# Side-chain replacements in a nanobody against a DUF2203 family protein

The target is a DUF2203 family protein from a Chloroflexota bacterium, possibly a single domain of it. Its site is a mostly helical surface with adjoining loops, where hydrophobic and charged side chains sit together.

Target sequence: MPSDLASRIERFAEMAEDLEAYLDERAELVELFIRRELIEDALRAGAELAAADRARLDAADAKLLRRRRRLLRRFPELFEDRPADVPRVYWWWYLDEGPRVREEPVAGAKER

Starting nanobody (VHH, 112 residues): EVQLVESGGGLVQAGGSLRLSCVASGIITDDNFMAWYRQPPGNERDWVATIYKTRTYYADSVKGRFTVSRDNAKNTLYLQMNSLEPEDTATYYCWDLRREIWGQGTLVTVSS

The predicted pose of the binder on its target:
């Protein structure tokens, strides 16, 4: 049912909304990144997304881009020790490569 | 309803090894994010290791000593624990992110 993907987006967005409160440990950032992979995989497999859920996902993605320097400073090992075969479509794993890491422009992230 | 059941805990001398198993009553695939956590006596539950597809992640305190793996044909997650130290004493739990379920735990006691 569509509610599984919407639920996963809601959880991902909750974690991203208050990164400093929820990302006290490396485990939480790893979990956040994997939750985003599951969402991306569903979307690339053809799952459809209501406009409100799309907007929520876009806002959470923009938050990650806005906080990339803090994430790199706090958990540098996740980017330094990133497995070589992580697909580039999972751009959040590549925040260390600069602010232009997404394959396509992200309206919210670059505008701010 | 899927359940996770851990086993393999016990009493071991410092420097020793144990292998924990977590058997799921349902199907596990590479798309299941699975993790081991542990709860030392009187403390909060701490992350130990995560496996997702071919990727593994470890807490700093266990890196190089513990190895997470899984056998999807057996619906089983493993934690190989080597060079055990008294501070590894805890109840160990497995976690499946997709289903958001925990196992009941298996106790590991490492004596000095």
């Amino acid at each position: 049912m569509p509610s599984d993907l919407a639920s996963r987006i809601e959880r991902f967005a909750e974690m991203a909304e208050d990164l400093e409160a929820y990302l006290d440990e490396r485990a939480e950032l790893v979990e956040l990144f994997i939750r985003r992979e599951l969402i991306e995989d569903a979307l690339r497999a053809g799952a459809e997304l209501a406009a409100a859920d799309r907007a929520r996902l876009d806002a959470a993605d923009a938050k990650l881009l806005r906080r990339r320097r803090r994430l790199l400073r706090r958990f540098p090992e996740l980017f330094e020790d990133r497995p070589a075969d992580v697909p580039r479509v999972y751009w959040w794993w590549y925040l260390d490569e600069g602010p232009r890491v997404r394959e396509e422009p992200v309206a919210g992230a670059k505008e701010r | 309803e899927v359940q996770l059941v851990e086993s393999g805990g016990g009493l071991v001398q410092a420097g020793g090894s144990l292998r924990l198993s977590c058997v799921a009553s349902g199907i596990i695939t590479d798309d299941n994010f699975m993790a081991w956590y542990r709860q030392p006596p009187g403390n909060e539950r701490d992350w130990v290791a995560t496996i997702y597809k071919t990727r593994t992640y470890y807490a700093d305190s266990v890196k190089g000593r513990f190895t997470v793996s899984r056998d999807n044909a057996k619906n089983t997650l493993y934690l190989q624990m080597n060079s055990l130290e008294p501070e590894d004493t805890a109840t160990y739990y497995c976690w499946d992110l997709r289903r958001e379920i925990w196992g009941q735990g298996t106790l590991v006691t490492v004596s000095s």

Every complex here was modeled, so the outcomes are predictions of binding, not measurements. Each round was compared with the baseline, the best design up to that point. Numbering is sequential along each chain and follows no antibody scheme.

## Round 1: Tyr52 to Ser, Arg55 to Ser

Replacing CDR2 residues Tyr52 and Arg55 with Ser ranked lower. Tyr52 had lain against the target's Ile34, Glu37 and Leu38 and hydrogen-bonded to Asp41, but Ser reached only Ile34. Ser55 kept target Pro83 while losing Val86 and the salt bridge to Glu37. Either loss could have mattered.

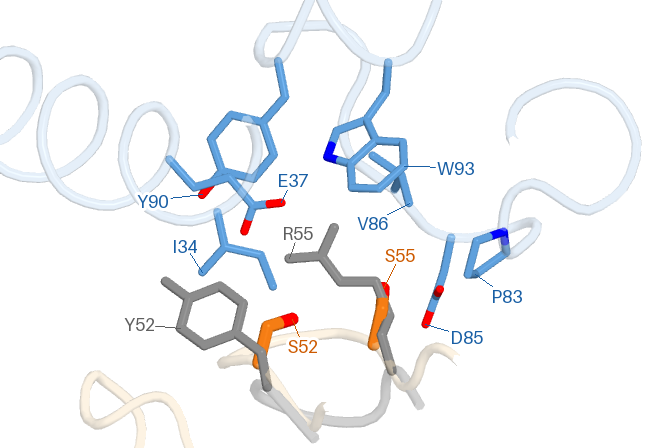
Tyr52 to Ser and Arg55 to Ser near target Ile34, Glu37 and Pro83, with old side chains gray, new ones orange and target residues blue. Throughout, dashed lines are the polar contacts of just the one model drawn; the text goes by what most predictions agree on, which may be fewer bonds.

## Round 2: Tyr52 to Ile, Leu97 to Lys

With Ile for Tyr52 and Lys for CDR3's Leu97, the design ranked far lower. No reliable pose emerged. Leu97 had rested against target Glu31 and Arg35, and a Lys might have been repelled by that arginine, though its effect was not isolated.

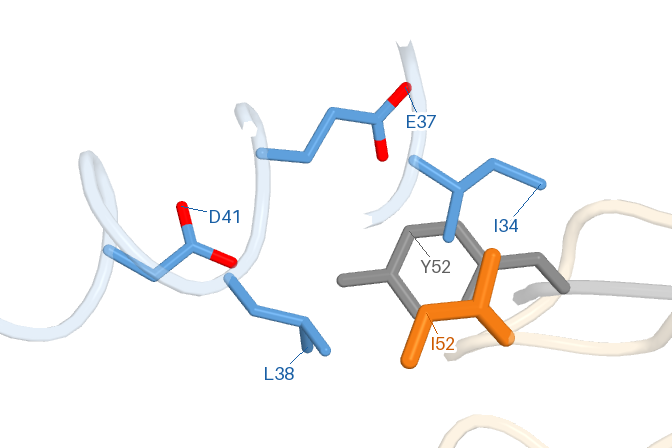
Tyr52 to Ile beside target Ile34, Glu37, Leu38 and Asp41.

## Round 3: Tyr52 to Lys

Tyr52 to Lys alone ranked lower, and the model could not place the binder with confidence. Despite the nearby acids, a flexible, charged chain was probably a poor substitute for a ring over target Ile34 and Leu38.

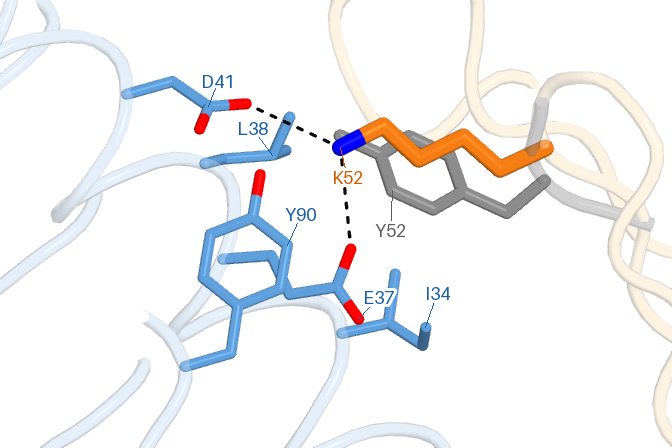
Tyr52 to Lys with target Ile34, Glu37, Leu38 and Asp41.

## Round 4: Arg98 to Glu

Changing Arg98 to Glu in CDR3 ranked higher and set a new baseline. Arg98 had sat near another positive charge, target Arg8. Glu formed a salt bridge with it and also contacted Leu38, so a likely repulsion became an attraction.

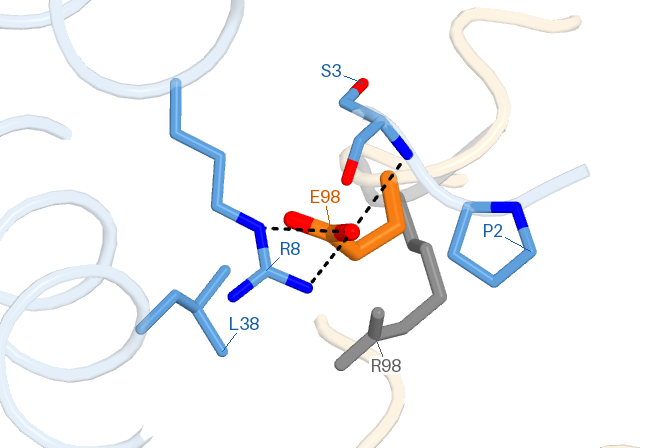
Arg98 to Glu near target Arg8 and Leu38.

## Round 5: Phe33 to Arg

Phe33 to Arg, in CDR1, ranked far lower. The ring had met target Glu31 and Ile34, while the variant had no dependable pose. A long, positive side chain may have been hard to fit beside Ile34, with target Arg35 close by.

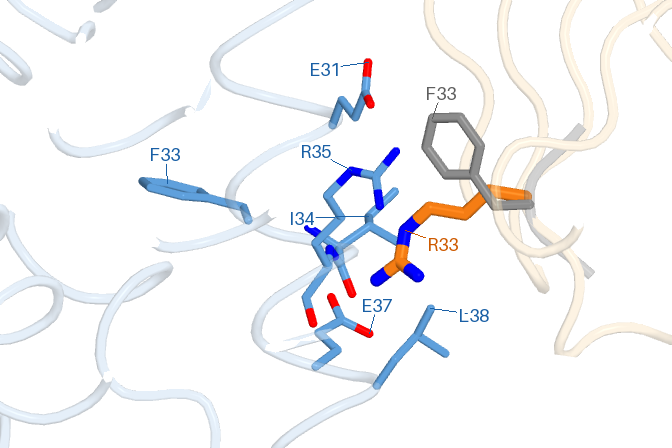
Binder Phe33 to Arg, overlaid on the earlier design's pose, near target Glu31, Ile34 and Arg35.

## Round 6: Tyr58 to Glu, Leu97 to Asp

The pairing of Tyr58 to Glu in CDR2 with Leu97 to Asp ranked far lower, leaving the binding mode unresolved. Tyr58 had made a backbone hydrogen bond with target Arg26. Asp97 would have put an acid next to target Glu31, a plausible but unisolated cause.

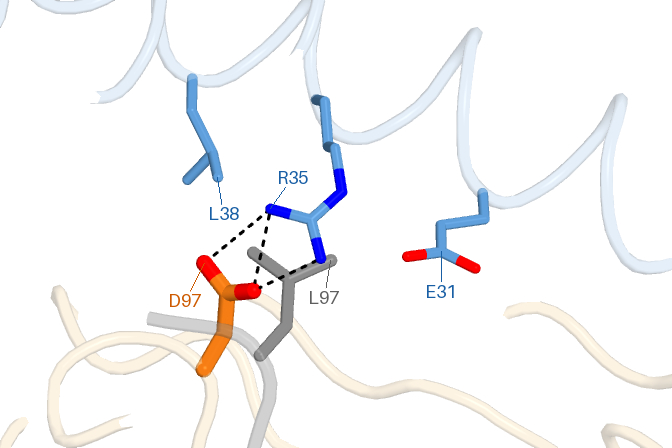
Leu97 to Asp beside target Glu31, Arg35 and Leu38.

## Round 7: Tyr58 to Ala, Leu97 to Ile

Tyr58 to Ala with Leu97 to Ile ranked lower. Ala58 preserved the backbone bond to target Arg26. Ile97 still touched Glu31, but met Arg35 through a backbone hydrogen bond in place of packing, and the binder's Trp95 lost Glu31. These small shifts did not clearly explain the result.

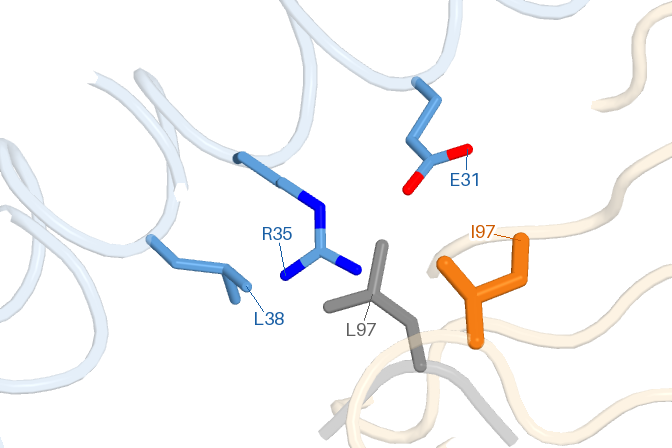
Leu97 to Ile with target Glu31, Arg35 and Leu38.

## Round 8: Tyr52 to Phe, Tyr57 to Trp

Two CDR2 replacements, Tyr52 to Phe and Tyr57 to Trp, ranked higher and were carried forward. In this baseline Tyr52 had no hydrogen bond to target Asp41, and Phe retained its contacts with Ile34 and Leu38. Trp57 kept target Val30 and Trp93 and traded Leu78 for Ile34. The larger ring may have covered this hydrophobic patch better, but neither replacement was tested alone.

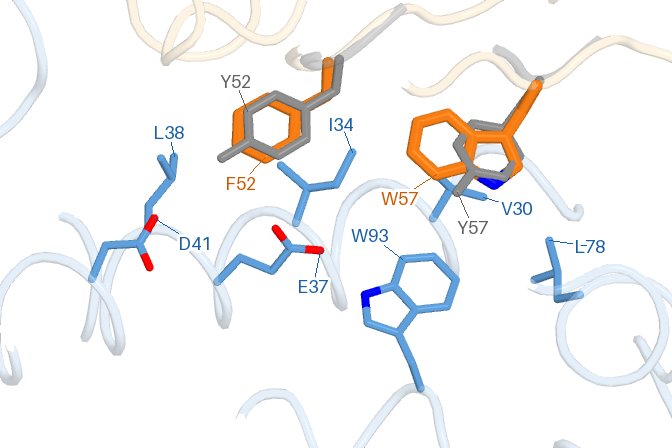
Tyr52 to Phe and Tyr57 to Trp among target Val30, Ile34, Leu38, Leu78 and Trp93.

## Round 9: Phe33 to Leu, Arg55 to Lys

A lower rank followed Phe33 to Leu with Arg55 to Lys. Lys55 reproduced the salt bridge to target Glu37 and the Pro83 contact. Leu33 held Glu31 and Ile34 but lost Val30, and binder Glu98 slipped off Leu38. With so much preserved, the cause remained unclear.

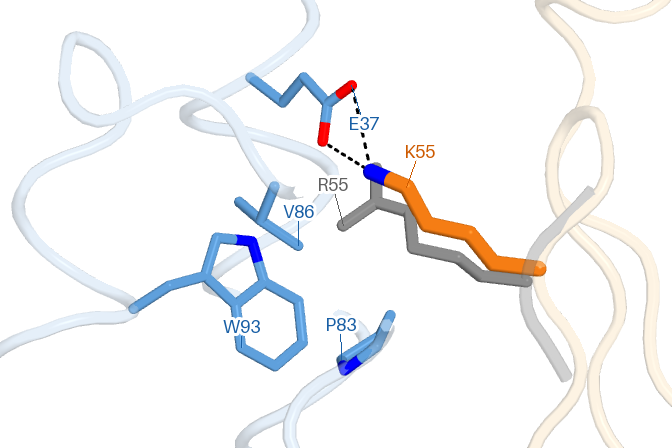
Arg55 to Lys near target Glu37, Pro83 and Val86.

## Round 10: Asp31 to Leu, Thr54 to Asp

Asp31 to Leu in CDR1 plus Thr54 to Asp in CDR2 ranked higher, becoming the baseline. Asp31 had only grazed target Leu38, and Thr54, Asp54 and Leu31 all lacked a persistent target contact. Elsewhere, binder Phe33 reached Leu38 and Lys53 gained a salt bridge to Glu37, while Glu98 lost Leu38 and a hydrogen bond to the backbone of target Ser3. The benefit may have been indirect, through loop positioning.

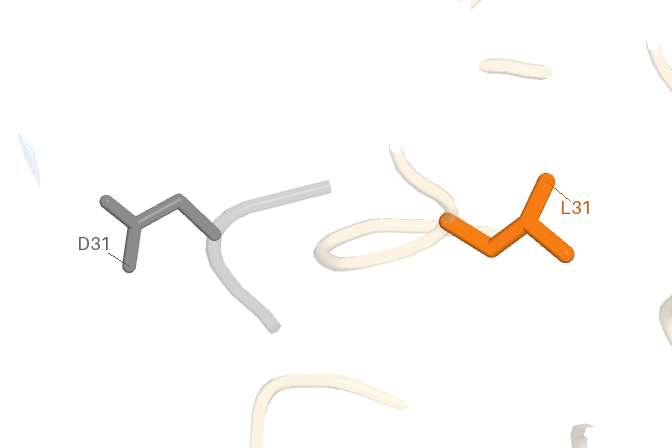
Asp31 to Leu, with the old binder overlaid on the new pose and no target residue near enough to draw.

## Round 11: Phe52 to Ser

On its own, Phe52 to Ser ranked lower. Phe had spanned target Ile34, Glu37 and Leu38, whereas Ser touched only Ile34. Binder Lys53 also lost its bridge to Glu37 and Trp57 lost Ile34, suggesting that the ring helped seat its neighbors.

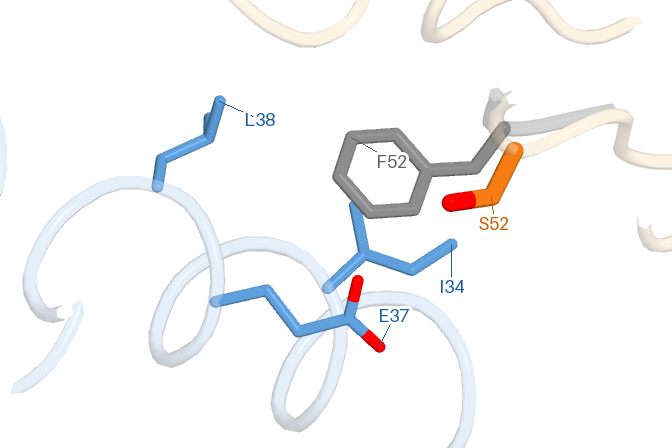
Phe52 to Ser against target Ile34, Glu37 and Leu38.

## Round 12: Phe52 to Thr, Glu98 to Thr

Putting Thr in place of both Phe52 and Glu98 ranked far lower. Thr52 reached only target Ile34, and the bridge from Lys53 to Glu37 vanished again. Thr98 merely brushed target Pro2, Arg8 and Leu38, without the salt bridge. CDR2 and CDR3 thus lost contacts together.

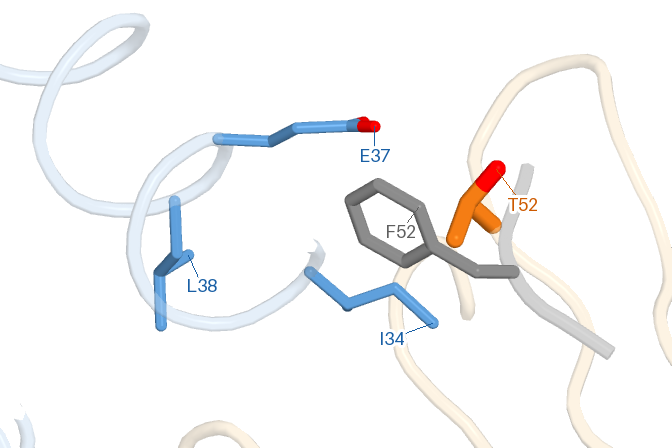
Phe52 to Thr beside target Ile34, Glu37 and Leu38.

## Round 13: Trp57 to Leu

Trp57 to Leu ranked lower. Leu kept target Val30 and Trp93 but exchanged Ile34 for Pro83. Binder Phe52 shifted from Glu37 and Leu38 toward Trp93, and Arg55 lost Val86. Hydrophobicity alone was apparently insufficient, and the broad ring probably helped position CDR2.

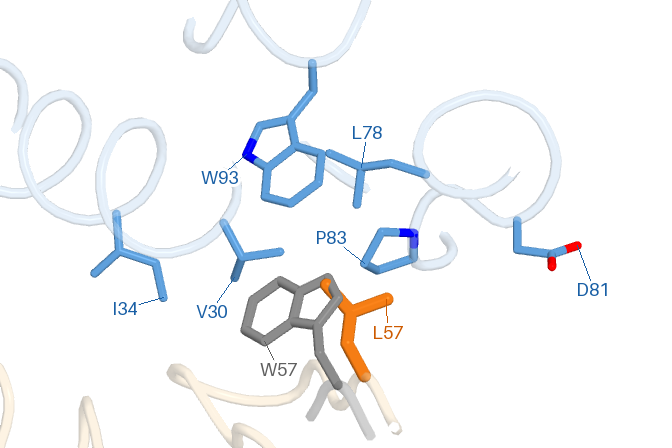
Trp57 to Leu among target Val30, Ile34, Pro83 and Trp93.

## Round 14: Arg55 to His, Leu97 to Asp

Combining Arg55 to His with Leu97 to Asp ranked far lower, with no trustworthy pose. His, shorter and mostly neutral, was unlikely to sustain the salt bridge to target Glu37. Asp97 again carried an acid toward Glu31, so either could have been responsible.

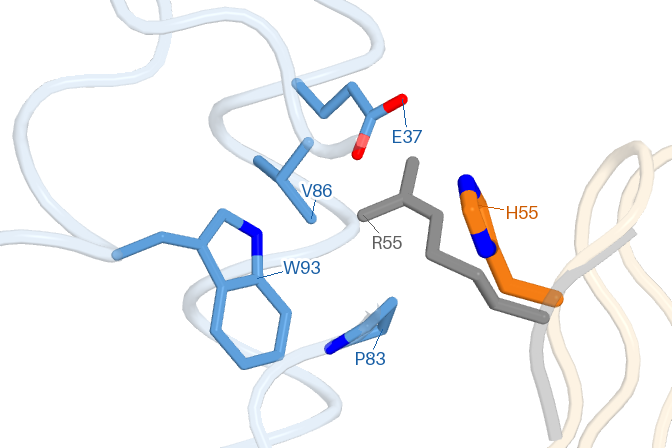
Arg55 to His near target Glu37, Pro83 and Val86.

## Round 15: Phe33 to Ala

Phe33 to Ala ranked higher and took over as the baseline. Phe had contacted target Glu31, Ile34 and Leu38, while Ala only skimmed Ile34. However, binder Leu97 gained Ile34 and Glu98 regained Leu38. Removing the ring may have let CDR3 settle closer, which the bulkier Leu and Arg might not have allowed.

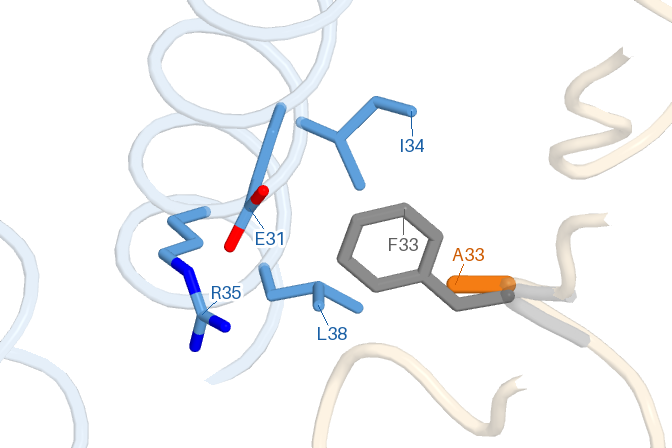
Binder Phe33 to Ala with target Glu31, Ile34 and Leu38.

## Round 16: Phe52 to Thr, Lys53 to Tyr

The design with Phe52 to Thr and Lys53 to Tyr ranked lower. Thr52 again kept only target Ile34. Lys53 had formed salt bridges with Glu37 and Asp41 and a hydrogen bond with Tyr90, but uncharged Tyr53 made no lasting contact. Both losses probably contributed.

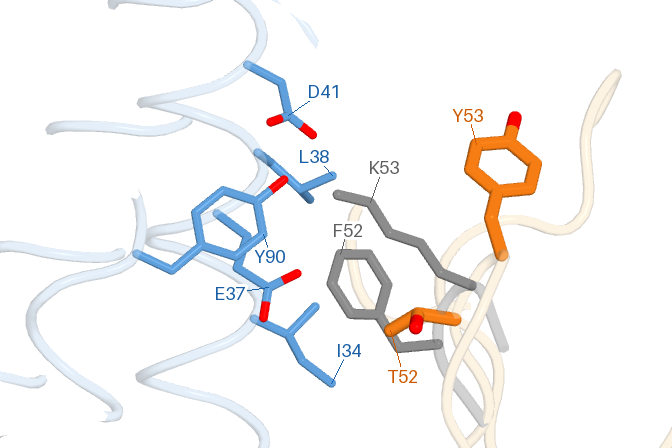
Phe52 to Thr and Lys53 to Tyr near target Ile34, Glu37, Asp41 and Tyr90.

## Round 17: Tyr58 to Thr, Glu98 to Ala

Tyr58 to Thr with Glu98 to Ala ranked about level, so the baseline stayed. Thr58 kept the backbone bond to target Arg26. Ala98 gave up the Arg8 salt bridge and hardly reached Leu38, while binder Glu100 gained packing against Arg35. Round 4's gain may therefore have come largely from removing a positive charge.

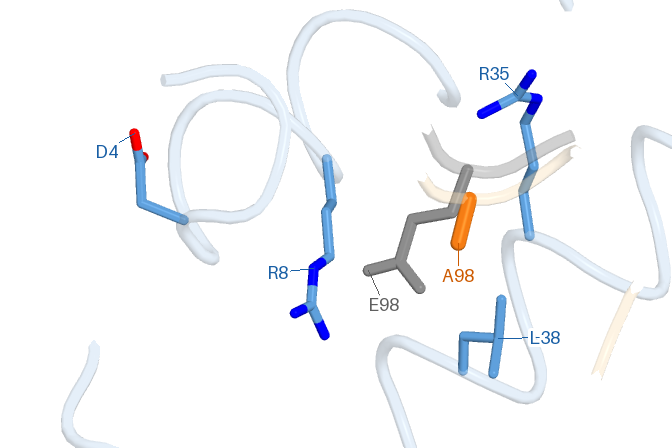
Glu98 to Ala near target Arg8, Arg35 and Leu38.

## The resulting design

The best design came from round 15. It carried Asp31 to Leu, Phe33 to Ala, Tyr52 to Phe, Thr54 to Asp, Tyr57 to Trp and Arg98 to Glu, and it ranked far higher than the start, with a confidently predicted interface.

Final sequence: EVQLVESGGGLVQAGGSLRLSCVASGIITDLNAMAWYRQPPGNERDWVATIFKDRTWYADSVKGRFTVSRDNAKNTLYLQMNSLEPEDTATYYCWDLEREIWGQGTLVTVSS

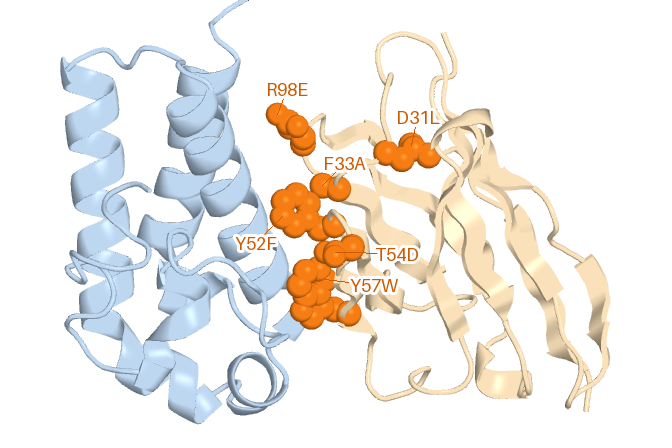
The whole final complex, with the target pale blue, the binder pale orange and side chains that differ from the start as orange spheres.

## What this target wants from a binder

The predictions favored aromatic rings in CDR2: Phe52 over target Ile34 and Leu38, and Trp57 against Val30, Ile34 and Trp93. Beside them, positive Lys53 and Arg55 paired with target Glu37, and Lys53 also with Asp41.

In CDR3, they favored Leu97 against target Glu31, Ile34 and Arg35, with a small Ala at binder position 33 apparently making room. Glu98 suited target Arg8, although its salt bridge looked dispensable. Binder Tyr58 met target Arg26 through a backbone bond that survived other side chains. Binder Trp47 (against Ala27), Asp60 (with Arg26) and Glu100 (with Arg11 and Arg35) completed the interface but were never varied.

The predictions argued against small or charged residues at binder position 52, Leu at 57, and Arg at 33 or 98. Charges at 97 and loss of the positive charge at 53 or 55 also looked unfavorable, though these were tested only alongside other replacements.